Student: A methionine on a helix offers a greasy foothold at the binding site of our target, a DUF433 domain-containing protein from the PVC group.

The target sequence is: MKTKTPTPTPHIWLDETGRAWIDDTNIKVIEVVLDKMRPERWTADQIYEAHDHYLSLAQIYAAFAYYYDHQAEFDEEIERQDRMVEEMRAQSLNSPGRQKLRAMGLIP

The starting binder, a nanobody, is: QVQLQESGGGLVQPGGSLRLSCAASGSIYSIPLLGWYRQPPGKQREWVATITRDDELIYADSVKGRFAISRDNAKNTVYLQMNDLKPEDTAVYYCNADKFGDNSWGQGTQVTVSS

In silico complex, binder last:
Amino acid sequence: MKTKTPTPTPHIWLDETGRAWIDDTNIKVIEVVLDKMRPERWTADQIYEAHDHYLSLAQIYAAFAYYYDHQAEFDEEIERQDRMVEEMRAQSLNSPGRQKLRAMGLIP
Amino acid sequence: QVQLQESGGGLVQPGGSLRLSCAASGSIYSIPLLGWYRQPPGKQREWVATITRDDELIYADSVKGRFAISRDNAKNTVYLQMNDLKPEDTAVYYCNADKFGDNSWGQGTQVTVSS
Repeated sequence: MKTKTPTPTPHIWLDETGRAWIDDTNIKVIEVVLDKMRPERWTADQIYEAHDHYLSLAQIYAAFAYYYDHQAEFDEEIERQDRMVEEMRAQSLNSPGRQKLRAMGLIP
Repeated sequence: QVQLQESGGGLVQPGGSLRLSCAASGSIYSIPLLGWYRQPPGKQREWVATITRDDELIYADSVKGRFAISRDNAKNTVYLQMNDLKPEDTAVYYCNADKFGDNSWGQGTQVTVSS
């Protein structure tokens, strides 16, 4: 098990690669941020219910506080994942027609 | 750390079906990307299917129309229904959970399609 170090934010710990985790849970701060910032726009109470009370409200609000202190880094990581999903969608469109057009130089 | 355990592999004839299950040690509700990969004999591991936390289903071209990924959040389980199996589908199948670059993998389950 990798060593985690505390941050100034209660409940928030960093692993050796700098990823932020909520205490000893298997939940990363960015997962809670995704719940809050995605189109669903869940409140802390809704996130609490969605995790079946596995996370406390104190832990959830700590994740929000940590996010706002490091907002640009989290937002960039979320965008990176969105791009990875778009690449998967593009690979699922590798049809014979697209292969023919690519071979003809009409698309990249 | 989410622990993953695959089951449901086996020997099947071409045209047959199998359903793979992936049991997770914790909640899968918030995991951004859940998926299946496979490693054919002597080849590199390749992507098969992904289900996002918003239930978007994305498939590799080679399995589209034949395979179906799904999940049951209440049971913390991901499924891969494999229909119309072909010898080319022979591989060790791996379940994957990708939490923003923090990947968890199962030990794999063997699927063999042969006459």

How do they meet?

Tutor: That methionine, target M88, lies against binder W47, T50 and I58, while the binder's CDR loops reach a mix of hydrophobic and charged residues nearby. Numbering is sequential along each chain and follows no antibody scheme. Every structure and binding outcome here comes from computational prediction, with nothing measured.

Student: The starting binder is our baseline. What does D to E at position 98 do?

Tutor: D98, in CDR3, only grazes target Q81 and M84. Computed binding goes down, and the variant has no reliable placement. Such light contacts don't explain the loss.

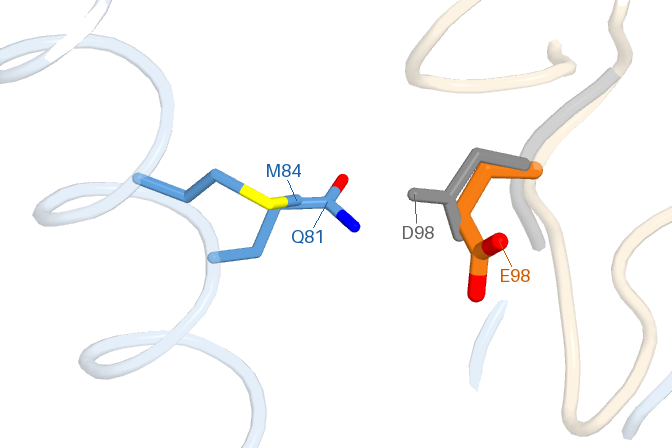
D to E at position 98, overlaid on the earlier pose near target Q81 and M84, with the old side chain gray, the new one orange and target residues blue. Here and below, any dashes link polar atoms that lie close in one sampled model; the text follows the consensus of the predictions, so the two can differ.

Student: What about Y to M at position 29, in CDR1?

Tutor: Y29 rests against target W42, A50 and H51. The edit is predicted to be tolerated, with no clear gain, so the baseline stays. Methionine reaches the same residues, suggesting that the ring is dispensable.

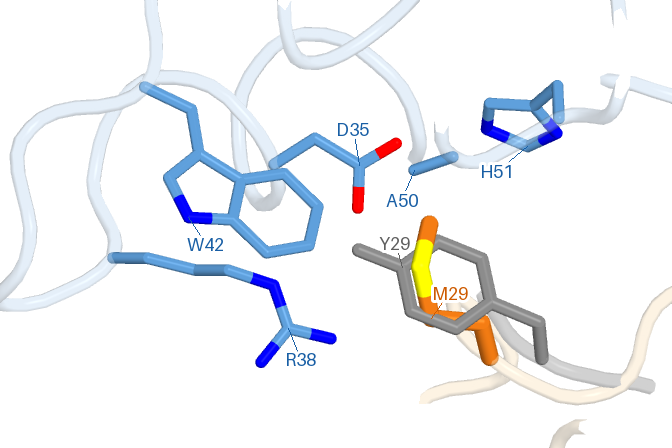
Y to M at position 29, with target W42, A50 and H51.

Student: And F to M at position 100, in CDR3?

Tutor: F100 nestles among target I30, L34, E77 and Q81. The modelled interaction gets weaker, and no dependable pose emerges. A flexible chain probably fills this space between helices less well than a flat ring.

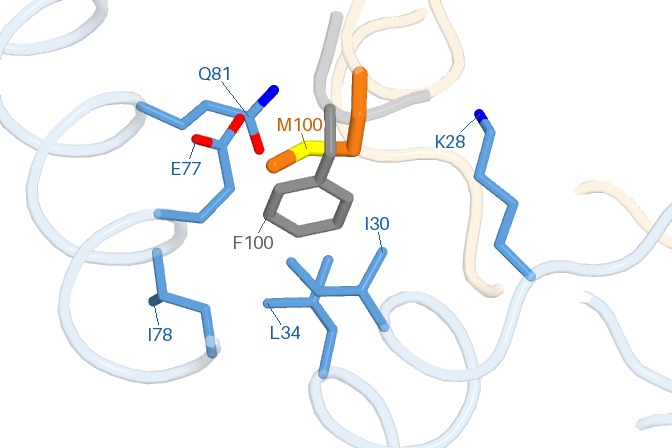
F to M at position 100, with target I30, L34, E77 and Q81.

Student: How does T to F at position 50 fare?

Tutor: T50, in CDR2, touches target M88. Computed binding goes down. The new contacts are uncertain, but phenylalanine may be too bulky here.

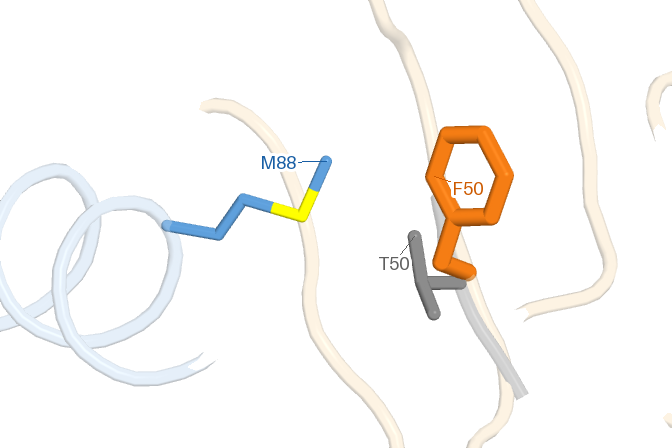
T to F at position 50, with target M88.

Student: Suppose CDR1 takes S to D at position 30 and P to Q at position 32.

Tutor: S30 hydrogen-bonds to target E31, and P32 brushes target Q81. The pair is predicted to be damaging and leaves the pose unresolved. Aspartate might repel E31, or losing proline might loosen the loop.

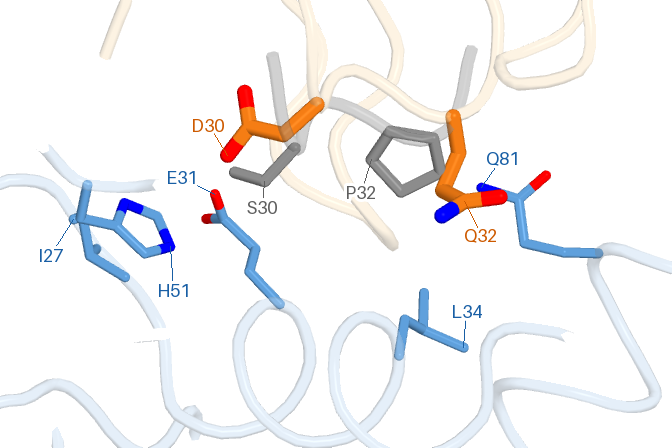
S to D at position 30 and P to Q at position 32, with target E31 and Q81.

Student: What happens with Y to L at position 29?

Tutor: The baseline still has tyrosine against target W42, A50 and H51. Computed binding is about unchanged, and the edit isn't kept. Leucine retains W42 and A50, and its backbone hydrogen-bonds to target R38. Several hydrophobic side chains apparently serve here.

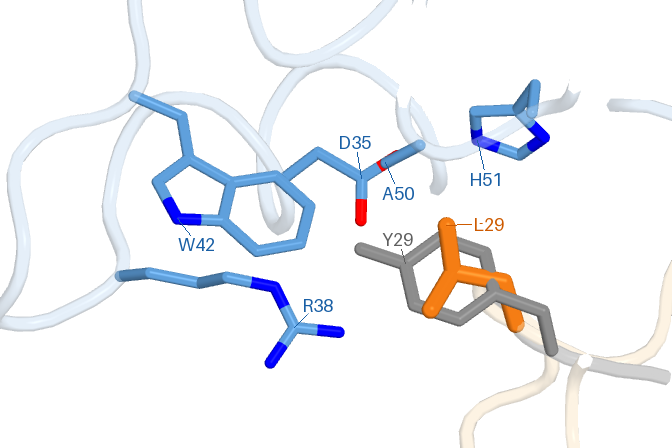
Y to L at position 29, with target R38, W42 and A50.

Student: And E to Y at position 56 with F to Y at position 100?

Tutor: E56, in CDR2, forms a salt bridge with target R89, and F100 sits by target I30 and L34. The modelled interaction gets much weaker, with no trustworthy pose. Losing the charge pair, burying a hydroxyl, or both could be responsible.

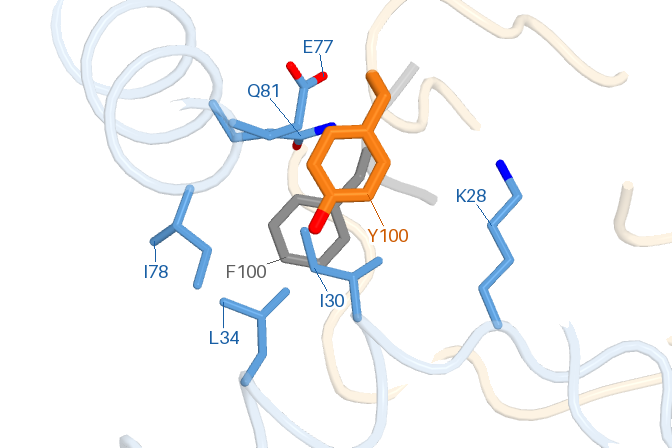
F to Y at position 100, with target I30, L34, E77 and Q81.

Student: What does F to P at position 100 do?

Tutor: It removes the ring lying against target I30, L34, E77 and Q81. Computed binding goes down, and the binder's position becomes uncertain. Proline probably leaves that space underfilled and may distort the loop.

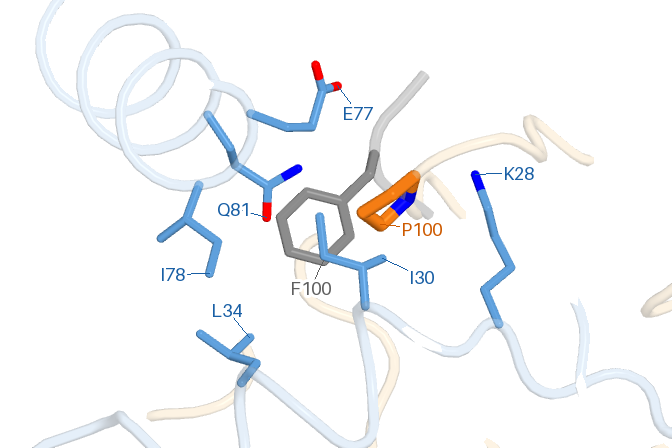
F to P at position 100, overlaid on the earlier pose near target I30, L34 and Q81.

Student: How about K to L at position 99 with D to S at position 102?

Tutor: In CDR3, K99 forms a salt bridge with target E31 and hydrogen-bonds to target N26 and K28. D102 pairs with target R19 and touches W21 there. Together the edits are predicted to be damaging. No clear pose results, though lost polar contacts are a plausible cause.

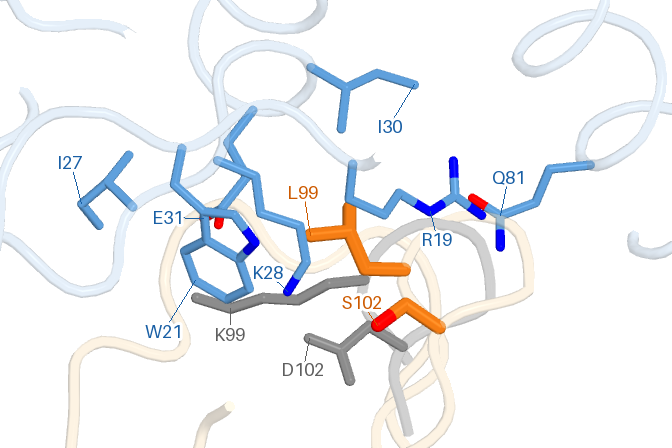
K to L at position 99 and D to S at position 102, with target R19, W21, K28 and E31.

Student: What comes of S to Y at position 30?

Tutor: S30 has that hydrogen bond to target E31. Computed binding goes up, making this the new baseline. Tyrosine lies against target I27, E31 and H51, and binder P32 gains contact with target E31 and L34. The added packing seems to outweigh binder Y29 leaving target W42 and A50.

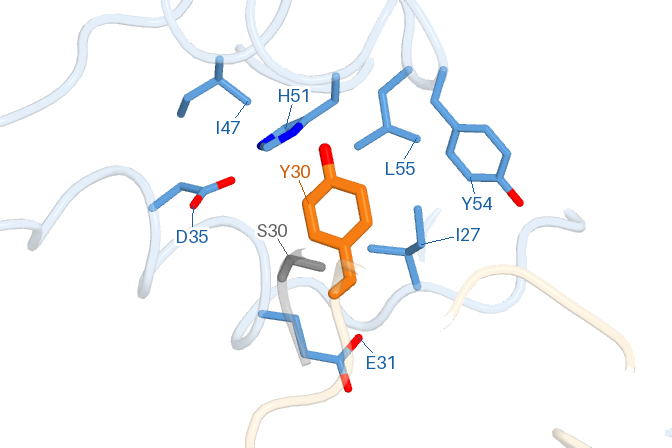
S to Y at position 30, with target I27, E31 and H51.

Student: From there, K to S at position 99?

Tutor: K99 touches target W21, N26 and K28 and pairs with target E31. The modelled interaction gets stronger, and serine joins the baseline. It hydrogen-bonds to both K28 and E31. A small, neutral hydroxyl may suit these opposite charges better than lysine, which attracts one but repels the other.

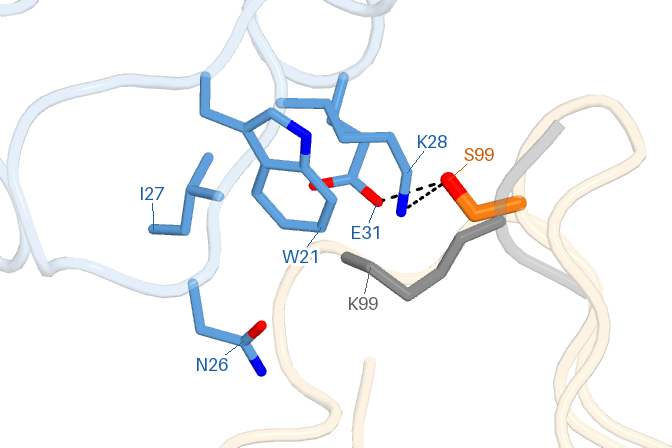
K to S at position 99, with target W21, N26, K28 and E31.

Student: What about S to H at position 99 with G to L at position 101?

Tutor: S99 links target K28 and E31, while G101 skims target R19. Computed binding goes down sharply, without a credible pose. Either larger residue could crowd CDR3, and this step can't separate them.

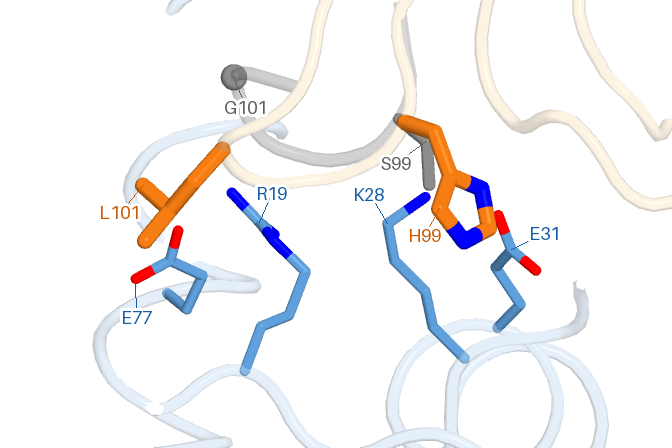
S to H at position 99 and G to L at position 101, overlaid on the earlier pose near target R19, K28 and E31.

Student: And S to D at position 99?

Tutor: Again, serine starts out bonded to target K28 and E31. The edit is predicted to be damaging. Aspartate forms a salt bridge with K28 but sits near negatively charged E31, and some CDR1 packing is lost. Like lysine, it appears to suit only one neighbour.

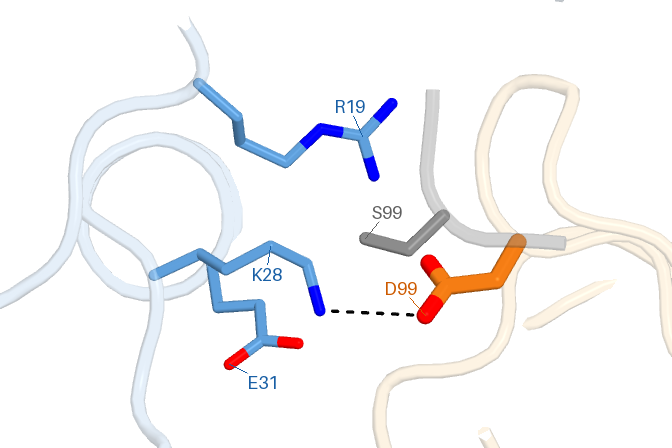
S to D at position 99, with target R19, K28 and E31.

Student: In CDR2, what does D to Y at position 54 do?

Tutor: D54 makes a salt bridge with target R38. The edit is predicted to be advantageous and is carried forward. Tyrosine leans on target L34, R38 and P39 and hydrogen-bonds to the L34 backbone. That broader contact is probably worth more than the charge pair.

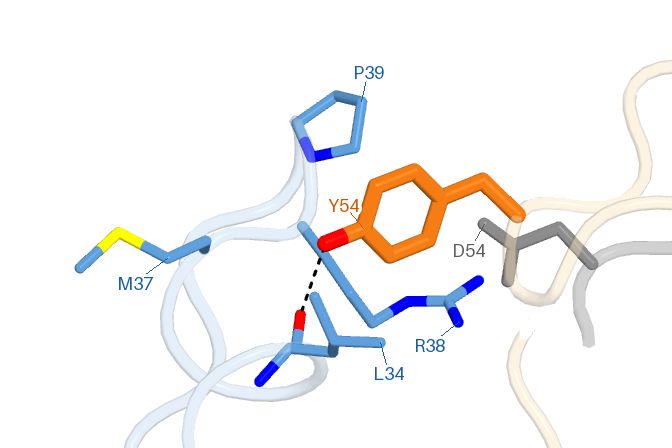
D to Y at position 54, with target L34, R38 and P39.

Student: Suppose we take R to T at position 53 and F to L at position 100.

Tutor: R53 pairs with target D35 and hydrogen-bonds to target E31 and R38. F100 now lies among target I30, L34, E77, I78 and Q81. The modelled interaction gets far weaker. Threonine hardly reaches D35, and leucine misses L34 and I78, so either loss may contribute.

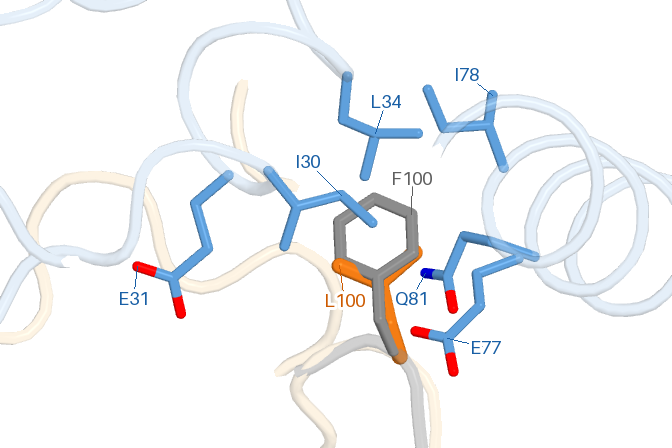
F to L at position 100, with the old binder overlaid on the new pose near target I30, L34 and I78.

Student: What of Y to L at position 30 with F to Y at position 100?

Tutor: Y30 covers target I27, E31, H51 and L55, while F100 sits between the helices, its backbone bonded to target R19. Computed binding goes down steeply. Leucine loses L55, Y100 keeps the packing but loses the R19 bond, and binder S99 lets go of target K28. Reduced coverage or a poorly accommodated hydroxyl could explain it.

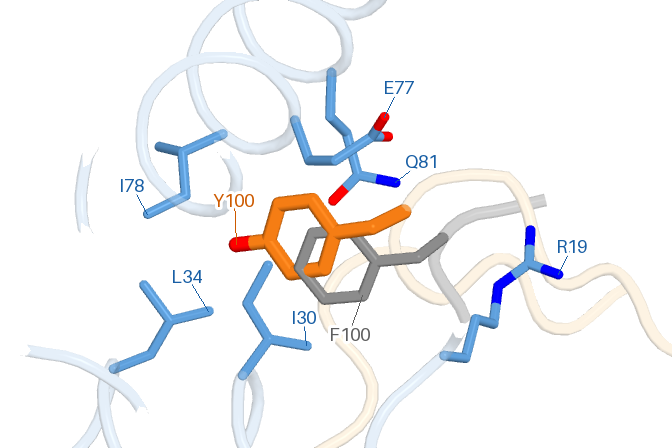
F to Y at position 100, with target R19, I30, L34 and I78.

Student: And T to V at position 52 with R to E at position 53?

Tutor: T52 has no lasting target contact, and R53 engages target E31, D35 and R38. Computed binding goes up, so both edits enter the baseline. Valine meets target V85. Glutamate touches target L34 and pairs with R38, although it approaches the like charge of target D82. Binder Y29 also gains a hydrogen bond to target D52. The new packing and salt bridge may both help, but neither edit is isolated.

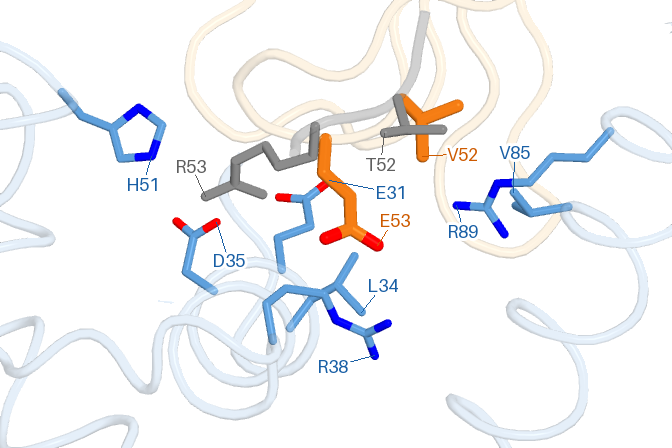
T to V at position 52 and R to E at position 53, with target L34, D35, R38 and V85.

Student: Which design comes out best overall?

Tutor: This baseline, whose modelled interaction is much stronger than the starting design's. It carries Y30, V52, E53, Y54 and S99. In its predicted complex, binder Y54 has shifted onto target W42, A50 and H51, the patch that binder Y29 originally covers.

Its sequence is: QVQLQESGGGLVQPGGSLRLSCAASGSIYYIPLLGWYRQPPGKQREWVATIVEYDELIYADSVKGRFAISRDNAKNTVYLQMNDLKPEDTAVYYCNADSFGDNSWGQGTQVTVSS

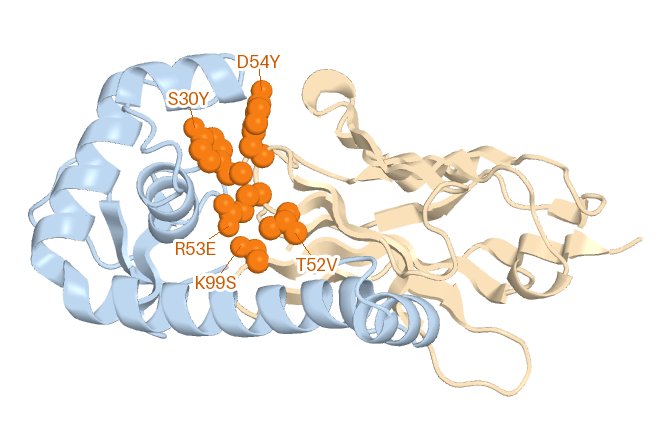
The whole final complex, with the target pale blue, the binder pale orange and side chains that differ from the start as orange spheres.

Student: So what does this target want from a binder?

Tutor: The predictions favor aromatic packing: phenylalanine at binder position 100 against target I30, L34 and I78, tyrosine at 30 against target I27 and H51, and another tyrosine at 54. They favor small, neutral serine at 99, between target K28 and E31, and valine at 52 together with glutamate at 53. Binder W47, T50 and I58 stay around target M88, with binder E56 pairing with target R89. Position 29 accepts methionine or leucine, at least in the starting design.

They disfavor replacing binder F100, although only methionine and proline appear as lone edits there. They also argue against either charge at 99, a bulky ring at 50 and a longer acid at 98.